# Designing a minibinder against an ATP synthase delta/epsilon domain

How can a helical binder grip a surface built from strands and loops? It has to cover exposed hydrophobic side chains while satisfying the backbone groups and charges between them. That was the problem posed by this target, a bacterial protein containing the N-terminal domain of the ATP synthase F1 delta/epsilon subunit.

Target sequence: MNTYTLQLRDALHSETVERVASFVGQDASGAFAVWAGHARFLTVLSFGLARYRQSEGPWRHVAVPGAVLYLCDGVLHLDTRRYLVDDDYQRISRRLQDELLAEEAQLGAVKQNLRRMEDEFLKRLARISQQGRGL

Starting binder, 69 residues: SSLEKITKEIFDRLLELGDIKEDDLDEIREMTRDTLEFKQENSDISDEEIDEIIDRVMKLVKKYLKEKQ

In silico complex, binder last:
């Protein structure tokens, strides 16, 4: 069975997993698997779970708030702000909900506030432009 | 149908993500199963439906390889 290397990296940690046979993740287009014969590619993982297995090994679960995933020269890179790894599906699912989802909700609220402020700014610019036409 | 939609989705992703060759058939079957078992954790897809979708995907892959020659 052909294998590849998985490199997990976040702000504080990195780890390298050798002889990975399969990685399954989810992006905006849906779920997909990565095999050793894959062409070079790049995608963005959605918030949620991914998992990998080594040759003849059990599945290990990875939780991310989102990640850049790319395959280059036999190395599958997963880069994120934070990742969790656990063999126990129920335990990591709880941490995804309790920790990562809460963090994303906080970031989402900030992002929505910034978009609201941006929209108000653009509306003010449009008003100034209309007023200036008469001048 | 639901099975037909999932089959097409997986097949289209296989074409998008890799250059498929005949030597890849066993690995593609295994990766398709891995993908469906991943989806099964959040859906009501049965083991029988997984087997059916795999067979349909493999038919499409084999047809694609024949037409590519």
């Amino acid at each position: 069975m052909n294998t590849y290397t998985l490199q997990l990296r976040d702000a504080l940690h990195s780890e390298t997993v050798e002889r990975v046979a399969s990685f399954v993740g989810q992006d905006a287009s849906g779920a997909f698997a990565v095999w050793a014969g894959h062409a070079r590619f790049l995608t963005v993982l959605s918030f949620g779970l991914a998992r990998y297995r080594q040759s003849e090994g059990p599945w290990r679960h990875v939780a991310v708030p989102g990640a850049v995933l790319y395959l280059c020269d036999g190395v599958l890179h997963l880069d994120t702000r934070r990742y969790l790894v656990d063999d126990d599906y129920q335990r990591i699912s709880r941490r995804l909900q309790d920790e990562l989802l809460a963090e994303e909700a906080q970031l989402g609220a900030v992002k929505q506030n910034l978009r609201r402020m941006e929209d108000e700014f653009l509306k003010r610019l449009a008003r100034i432009s209309q007023q200036g036409r008469g001048l | 149908s639901s099975l037909e939609k999932i089959t097409k989705e997986i097949f289209d992703r296989l074409l998008e993500l890799g250059d498929i060759k005949e030597d890849d058939l066993d690995e593609i079957r295994e990766m398709t199963r891995d993908t469906l078992e991943f989806k099964q954790e959040n859906s009501d897809i049965s083991d029988e439906e997984i087997d059916e979708i795999i067979d349909r995907v493999m038919k499409l892959v084999k047809k694609y390889l024949k037409e590519k020659q």

All structures and binding changes here were computed, and none was measured. Each candidate was compared with the baseline, meaning the best design up to that point.

## Candidate 1

The mutations were M to Y at position 31 and D to V at position 34, both in helix 2. Their predicted effect was to reduce binding sharply.

Tyrosine kept methionine's contacts with target A33 and W35 but lost target S22. Valine touched target V24 and W59 but gave up aspartate's hydrogen bond to S22 and salt bridge to target R53. Either loss could have mattered, and the starting design stayed.

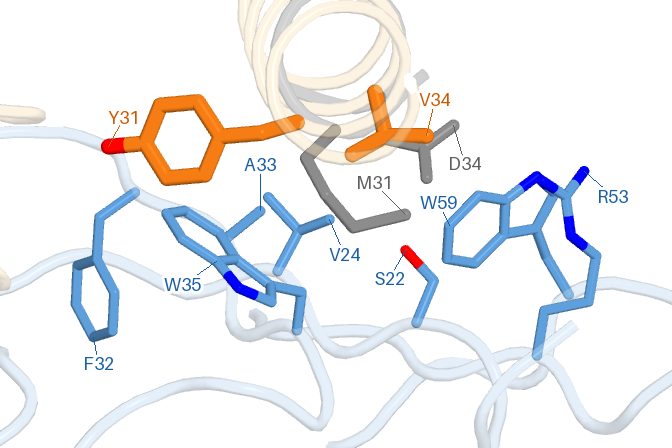
Binder mutations M31Y and D34V near target S22, W35 and R53, with old side chains gray, new ones orange and target residues blue. In every panel, a dashed line is a polar contact in that particular model; only those that persist from model to model count as bonds in the text.

## Candidate 2

This candidate made E to N at position 9, M to K at position 31 and E to M at position 41. Together they boosted predicted affinity and became the baseline.

In helix 1, asparagine turned a glancing contact into a hydrogen bond with the target S29 backbone. Lysine preserved methionine's packing and bonded to the target A21 backbone, despite lying near the positive target R53. Position 41 traded a salt bridge to target R51 for packing against target R51, H61 and Y89. No mutation could be credited individually.

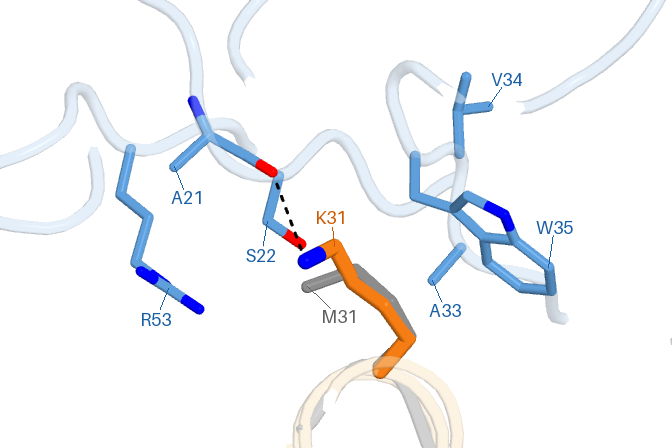
Binder M31K beside target A21, S22, W35 and R53.

## Candidate 3

With L to H at position 17 and E to Y at position 30, the binder was expected to grip about as tightly as the baseline, which stayed.

Histidine rested against target H38, as leucine had. Tyrosine replaced the salt bridge to target R53 with a hydrogen bond and packing, and also reached target M1, perhaps an even exchange.

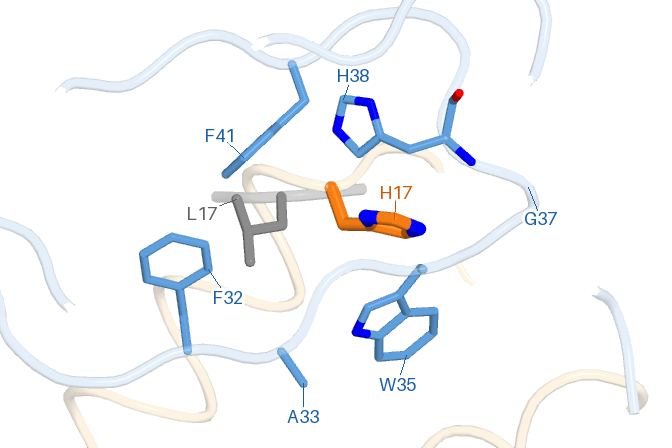
Binder L17H near target F32, W35 and H38.

## Candidate 4

K to V at position 31 and N to E at position 42 appeared to impair modelled binding and were dropped.

The short valine still touched target A33 and W35 but missed S22 and the A21 backbone. Position 42 lost its hydrogen bond to target Y89, so both mutations removed polar links.

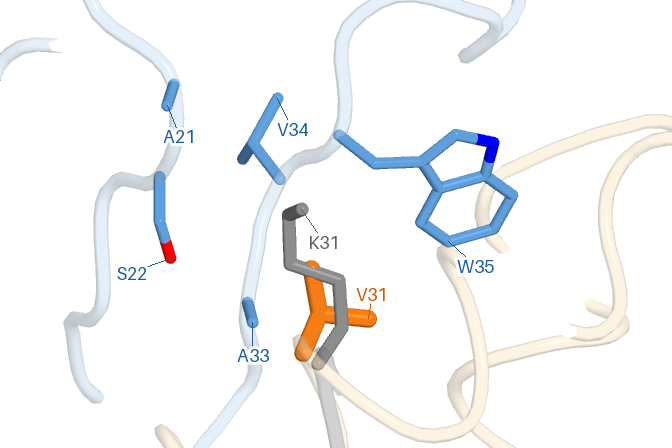
Binder K31V with target A21, S22, A33 and W35.

## Candidate 5

For E to W at position 30 and K to G at position 39, the computed verdict was strongly destabilizing for binding, and the baseline stood.

The binder could not be placed reliably, leaving its new contacts unknown. Tryptophan removed the charge that had paired with target R53. Glycine removed a side chain touching target A31 and may have loosened helix 2.

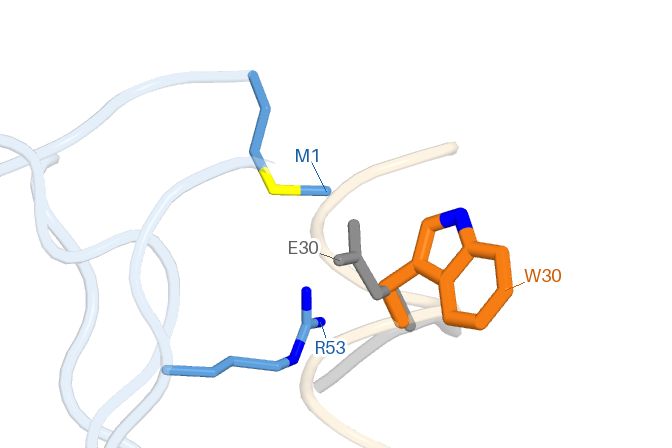
Binder E30W beside target M1 and R53.

## Candidate 6

E to W at position 37 came with M to I at position 41. The predicted result was much weaker binding, so neither was kept.

Where glutamate had only grazed target R51, tryptophan lay against target R51, H61 and Y89, the patch previously covered by binder M41. Isoleucine retained only Y89. Binder F38 meanwhile lost target A50 and R51, suggesting that the added bulk disturbed a well-seated neighbor.

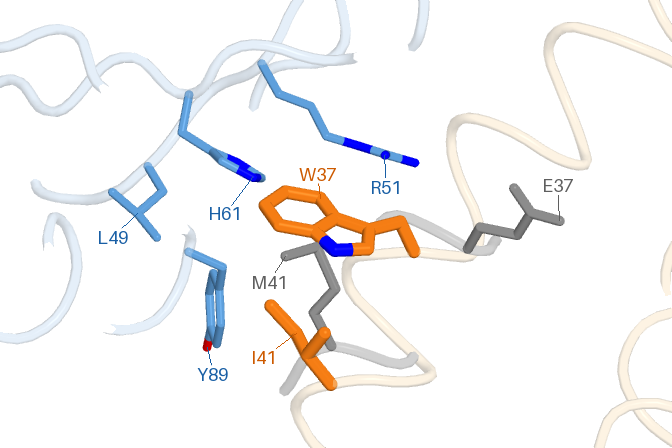
Binder E37W and M41I around target R51, H61 and Y89.

## Candidate 7

The pairing of K to V at position 31 and T to I at position 35 compromised predicted affinity and was discarded.

Of lysine's partners, valine kept only target W35. Isoleucine contacted target A31, F32 and A33, but had no hydroxyl to maintain threonine's hydrogen bond to the A33 backbone. The extra hydrophobic contact apparently did not cover these losses.

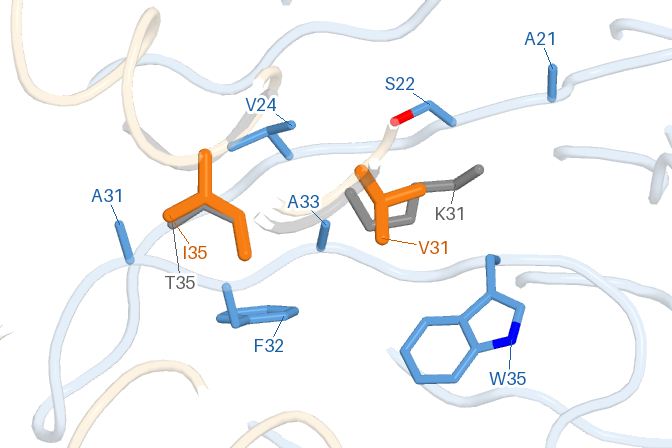
Binder K31V and T35I along target A31, F32, A33 and W35.

## Candidate 8

After R to Y at position 13, D to L at position 34 and T to F at position 35, the modelled grip was far looser. The baseline remained.

No trustworthy bound arrangement emerged. The original side chains had supplied salt bridges to target D27 and R53 and hydrogen bonds to target S22 and the A33 backbone. Removing them together plausibly left too little to orient the binder.

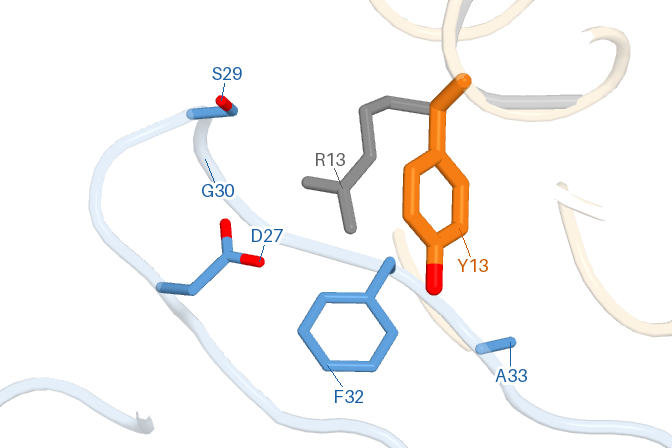
Binder R13Y near target D27, S29 and F32, with the variant laid onto the earlier design's pose.

## Candidate 9

E to L at position 27 and E to D at position 37 appeared to impair predicted binding severely and were not retained.

Leucine touched target W35 just as glutamate had, and position 37 still only skimmed target R51. The contacts did not explain the drop.

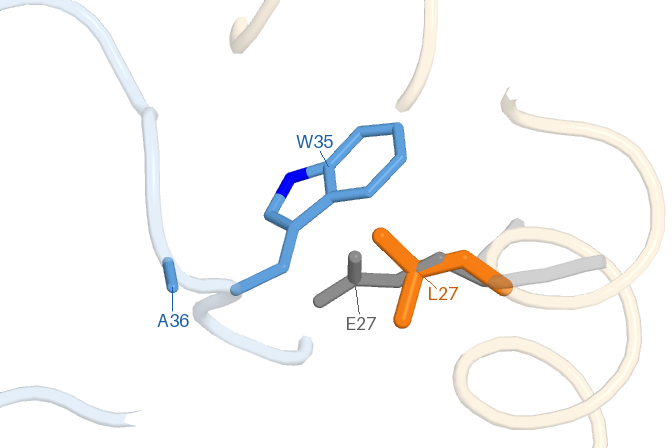
Binder E27L beside target W35 and A36.

## Candidate 10

N to Y at position 9 and E to P at position 27 were computed to destabilize binding, leaving the baseline in place.

Tyrosine exchanged the hydrogen bond to the target S29 backbone for one to target A31, and leaned on target G30. Proline still touched target W35 but, lacking a backbone NH, may have strained helix 2.

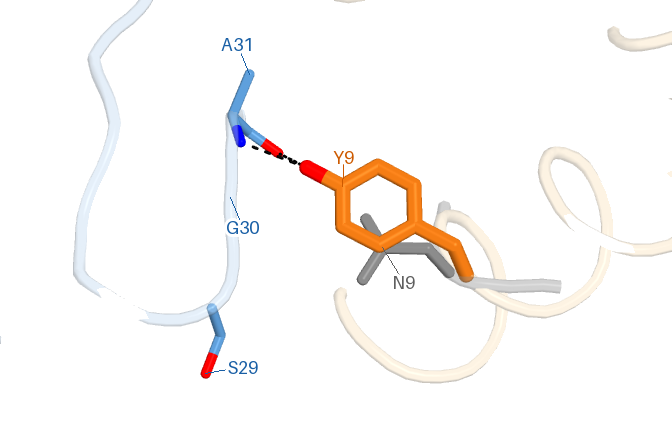
Binder N9Y at target S29, G30 and A31.

## Candidate 11

This candidate carried S to K at position 2 and L to Q at position 17. Their predicted effect was to improve binding, and they entered the baseline.

Position 2 had no lasting target contact before or after. At position 17, leucine had simply rested against target H38. Glutamine hydrogen-bonded to the backbone of target A33 and W35 and nestled against target V34, W35 and F41, while its own backbone bonded to target A39. An amide can both donate and accept hydrogen bonds, which suits exposed backbone. That made glutamine the likelier contributor, though it was not tested alone.

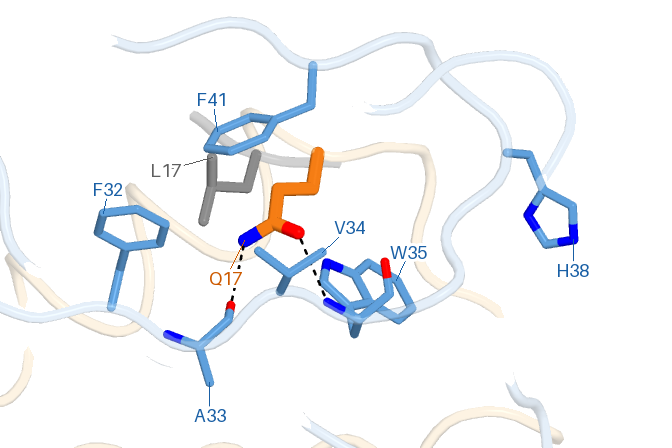
Binder L17Q among target A33, V34, W35, H38 and F41.

## Candidate 12

R to K at position 13 and K to L at position 31 spared predicted affinity, and the baseline was unchanged.

The new lysine kept arginine's salt bridge to target D27 and contact with target F32. Leucine lost the target A21 hydrogen bond but held target S22, A33 and W35 and added target M1. Reaching across this patch may have mattered more than carrying a charge.

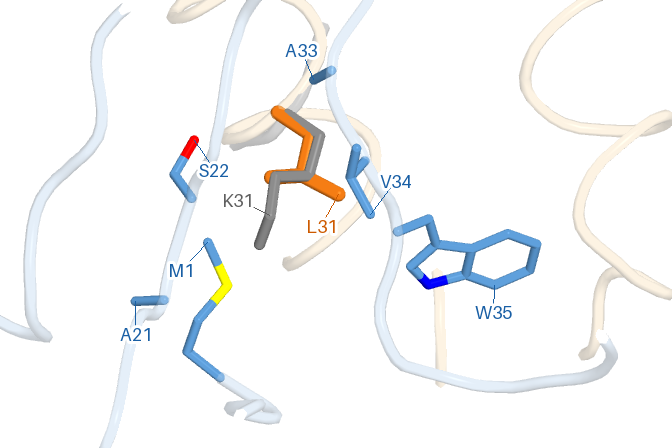
Binder K31L with target M1, A21, S22 and W35.

## Candidate 13

Once R to Y at position 13, Q to V at position 17 and K to I at position 39 were made, the binder was expected to hold more loosely. The set was dropped.

Tyrosine gained packing and a bond to the target A33 backbone but surrendered the salt bridge to target D27. Valine kept the main-chain link to target A39 but could not reproduce glutamine's side-chain hydrogen bonds. Position 39 still touched target A31.

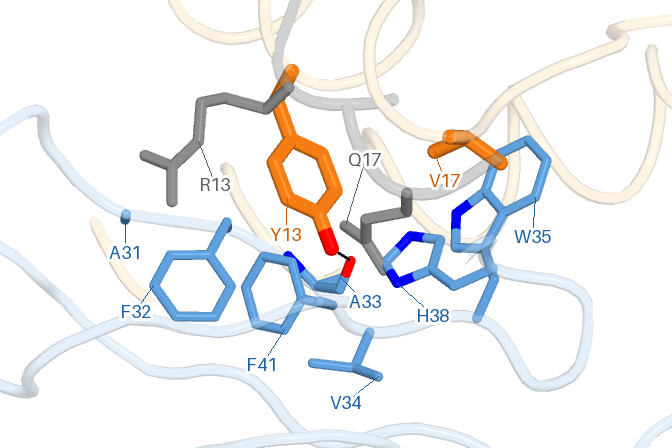
Binder Q17V and R13Y near target F32, A33, W35 and H38.

## Candidate 14

N to Q at position 9, Q to E at position 17 and K to A at position 31 appeared to weaken modelled binding and were discarded.

Position 9 lost its bond to target S29, and alanine reached only target W35. Glutamate abandoned the target A33 and W35 backbone for target H38. Although shaped like glutamine, its carboxylate cannot donate hydrogen bonds, which probably explained the shift.

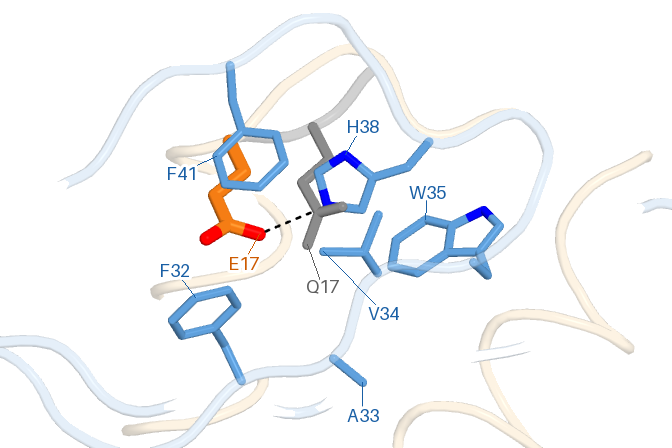
Binder Q17E beside target A33, W35 and H38.

## Candidate 15

For Q to I at position 17 and E to D at position 30, the prediction was less stable binding, so the baseline stood.

Isoleucine touched only target H38, forfeiting glutamine's hydrogen bonds. Aspartate kept glutamate's charge but lost target M1 and the salt bridge to target R53, presumably because it was too short.

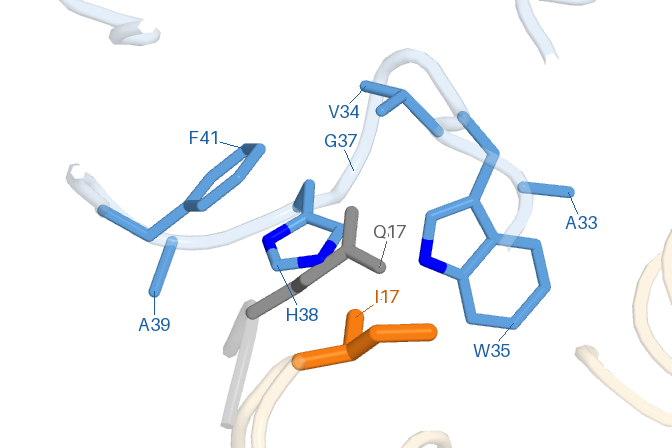
Binder Q17I near target W35, H38 and A39.

## Candidate 16

The mutations were K to E at position 21, in the loop between the first helices, and T to A at position 32. They improved predicted binding and formed the new baseline.

Neither new side chain touched the target consistently, and position 21 actually lost target H38. Elsewhere, binder L14 and I28 gained contact with target W35, and binder E16 with target F41. The benefit may have been indirect, through a better-seated fold.

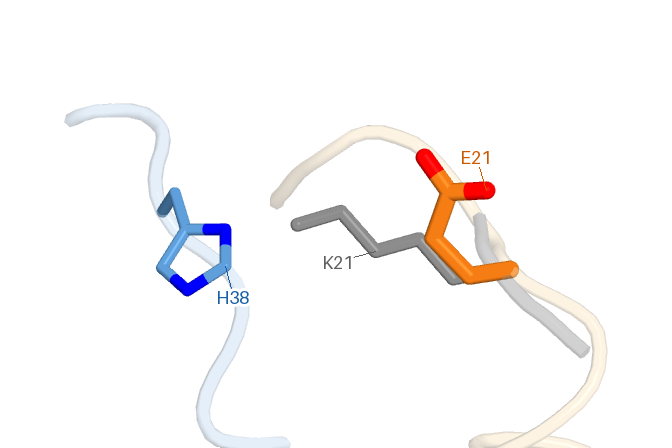
Binder K21E and target H38.

## Candidate 17

Q to E at position 17, D to E at position 34 and E to K at position 37 badly compromised predicted affinity and were not kept.

Position 17 again swapped its bonds to the target A33 and W35 backbone for target H38, and binder L14 lost its backbone bond to W35. Position 34 retained its partners. Position 37 remained marginal, though it now placed a positive charge near target R51. The blame could not be apportioned.

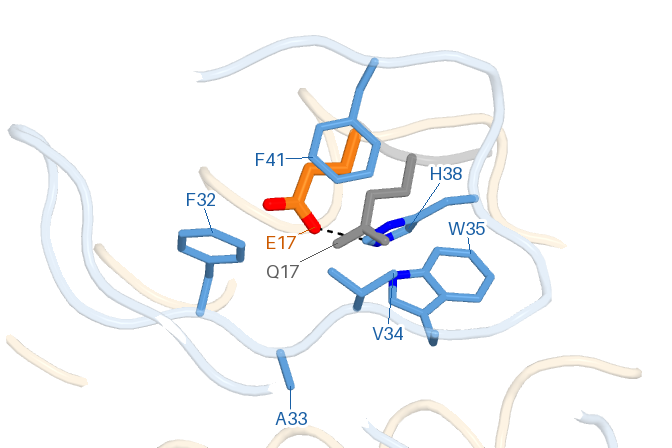
Binder Q17E with target A33, W35, H38 and F41.

## What the predictions favored

Candidate 16, which also carried the mutations of candidates 2 and 11, was best overall. It had a confidently modelled interface and far better predicted binding than the start.

Final binder: SKLEKITKNIFDRLLEQGDIEEDDLDEIREKARDTLEFKQMNSDISDEEIDEIIDRVMKLVKKYLKEKQ

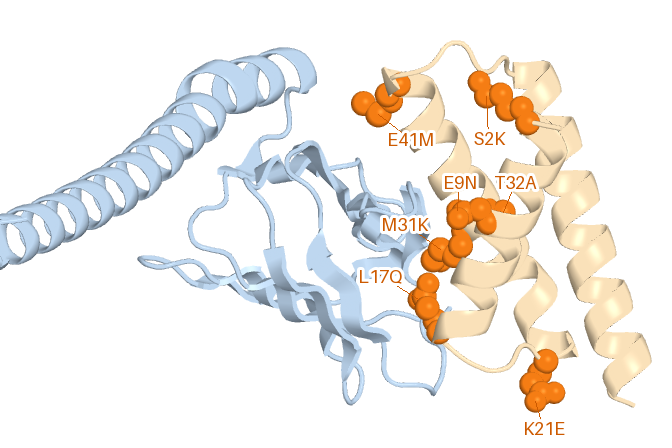
The final complex, with the target pale blue, the binder pale orange and side chains that differ from the start as orange spheres.

Since mutations always came in groups, the preferences below are inferences. The predictions favored neutral polar side chains facing target backbone: binder Q17 at target A33 and W35, N9 at target S29, and T35 at target A33. Binder position 31 seemed to need a side chain such as lysine or leucine that spanned target S22 to W35.

Binder L14, I20 and I28 helped enclose target W35. Binder F38, never mutated, covered the strand surface around target V24 and L49, with M41 nearby on target Y89. Charge pairing favored arginine or lysine at position 13 for target D27, and D34 with E30 for target R53, although tyrosine appeared tolerable at position 30.

The predictions argued against short side chains at position 31, replacing Q17 with an acid or a hydrophobic residue, making position 34 hydrophobic, and crowding F38 with a bulky neighbor.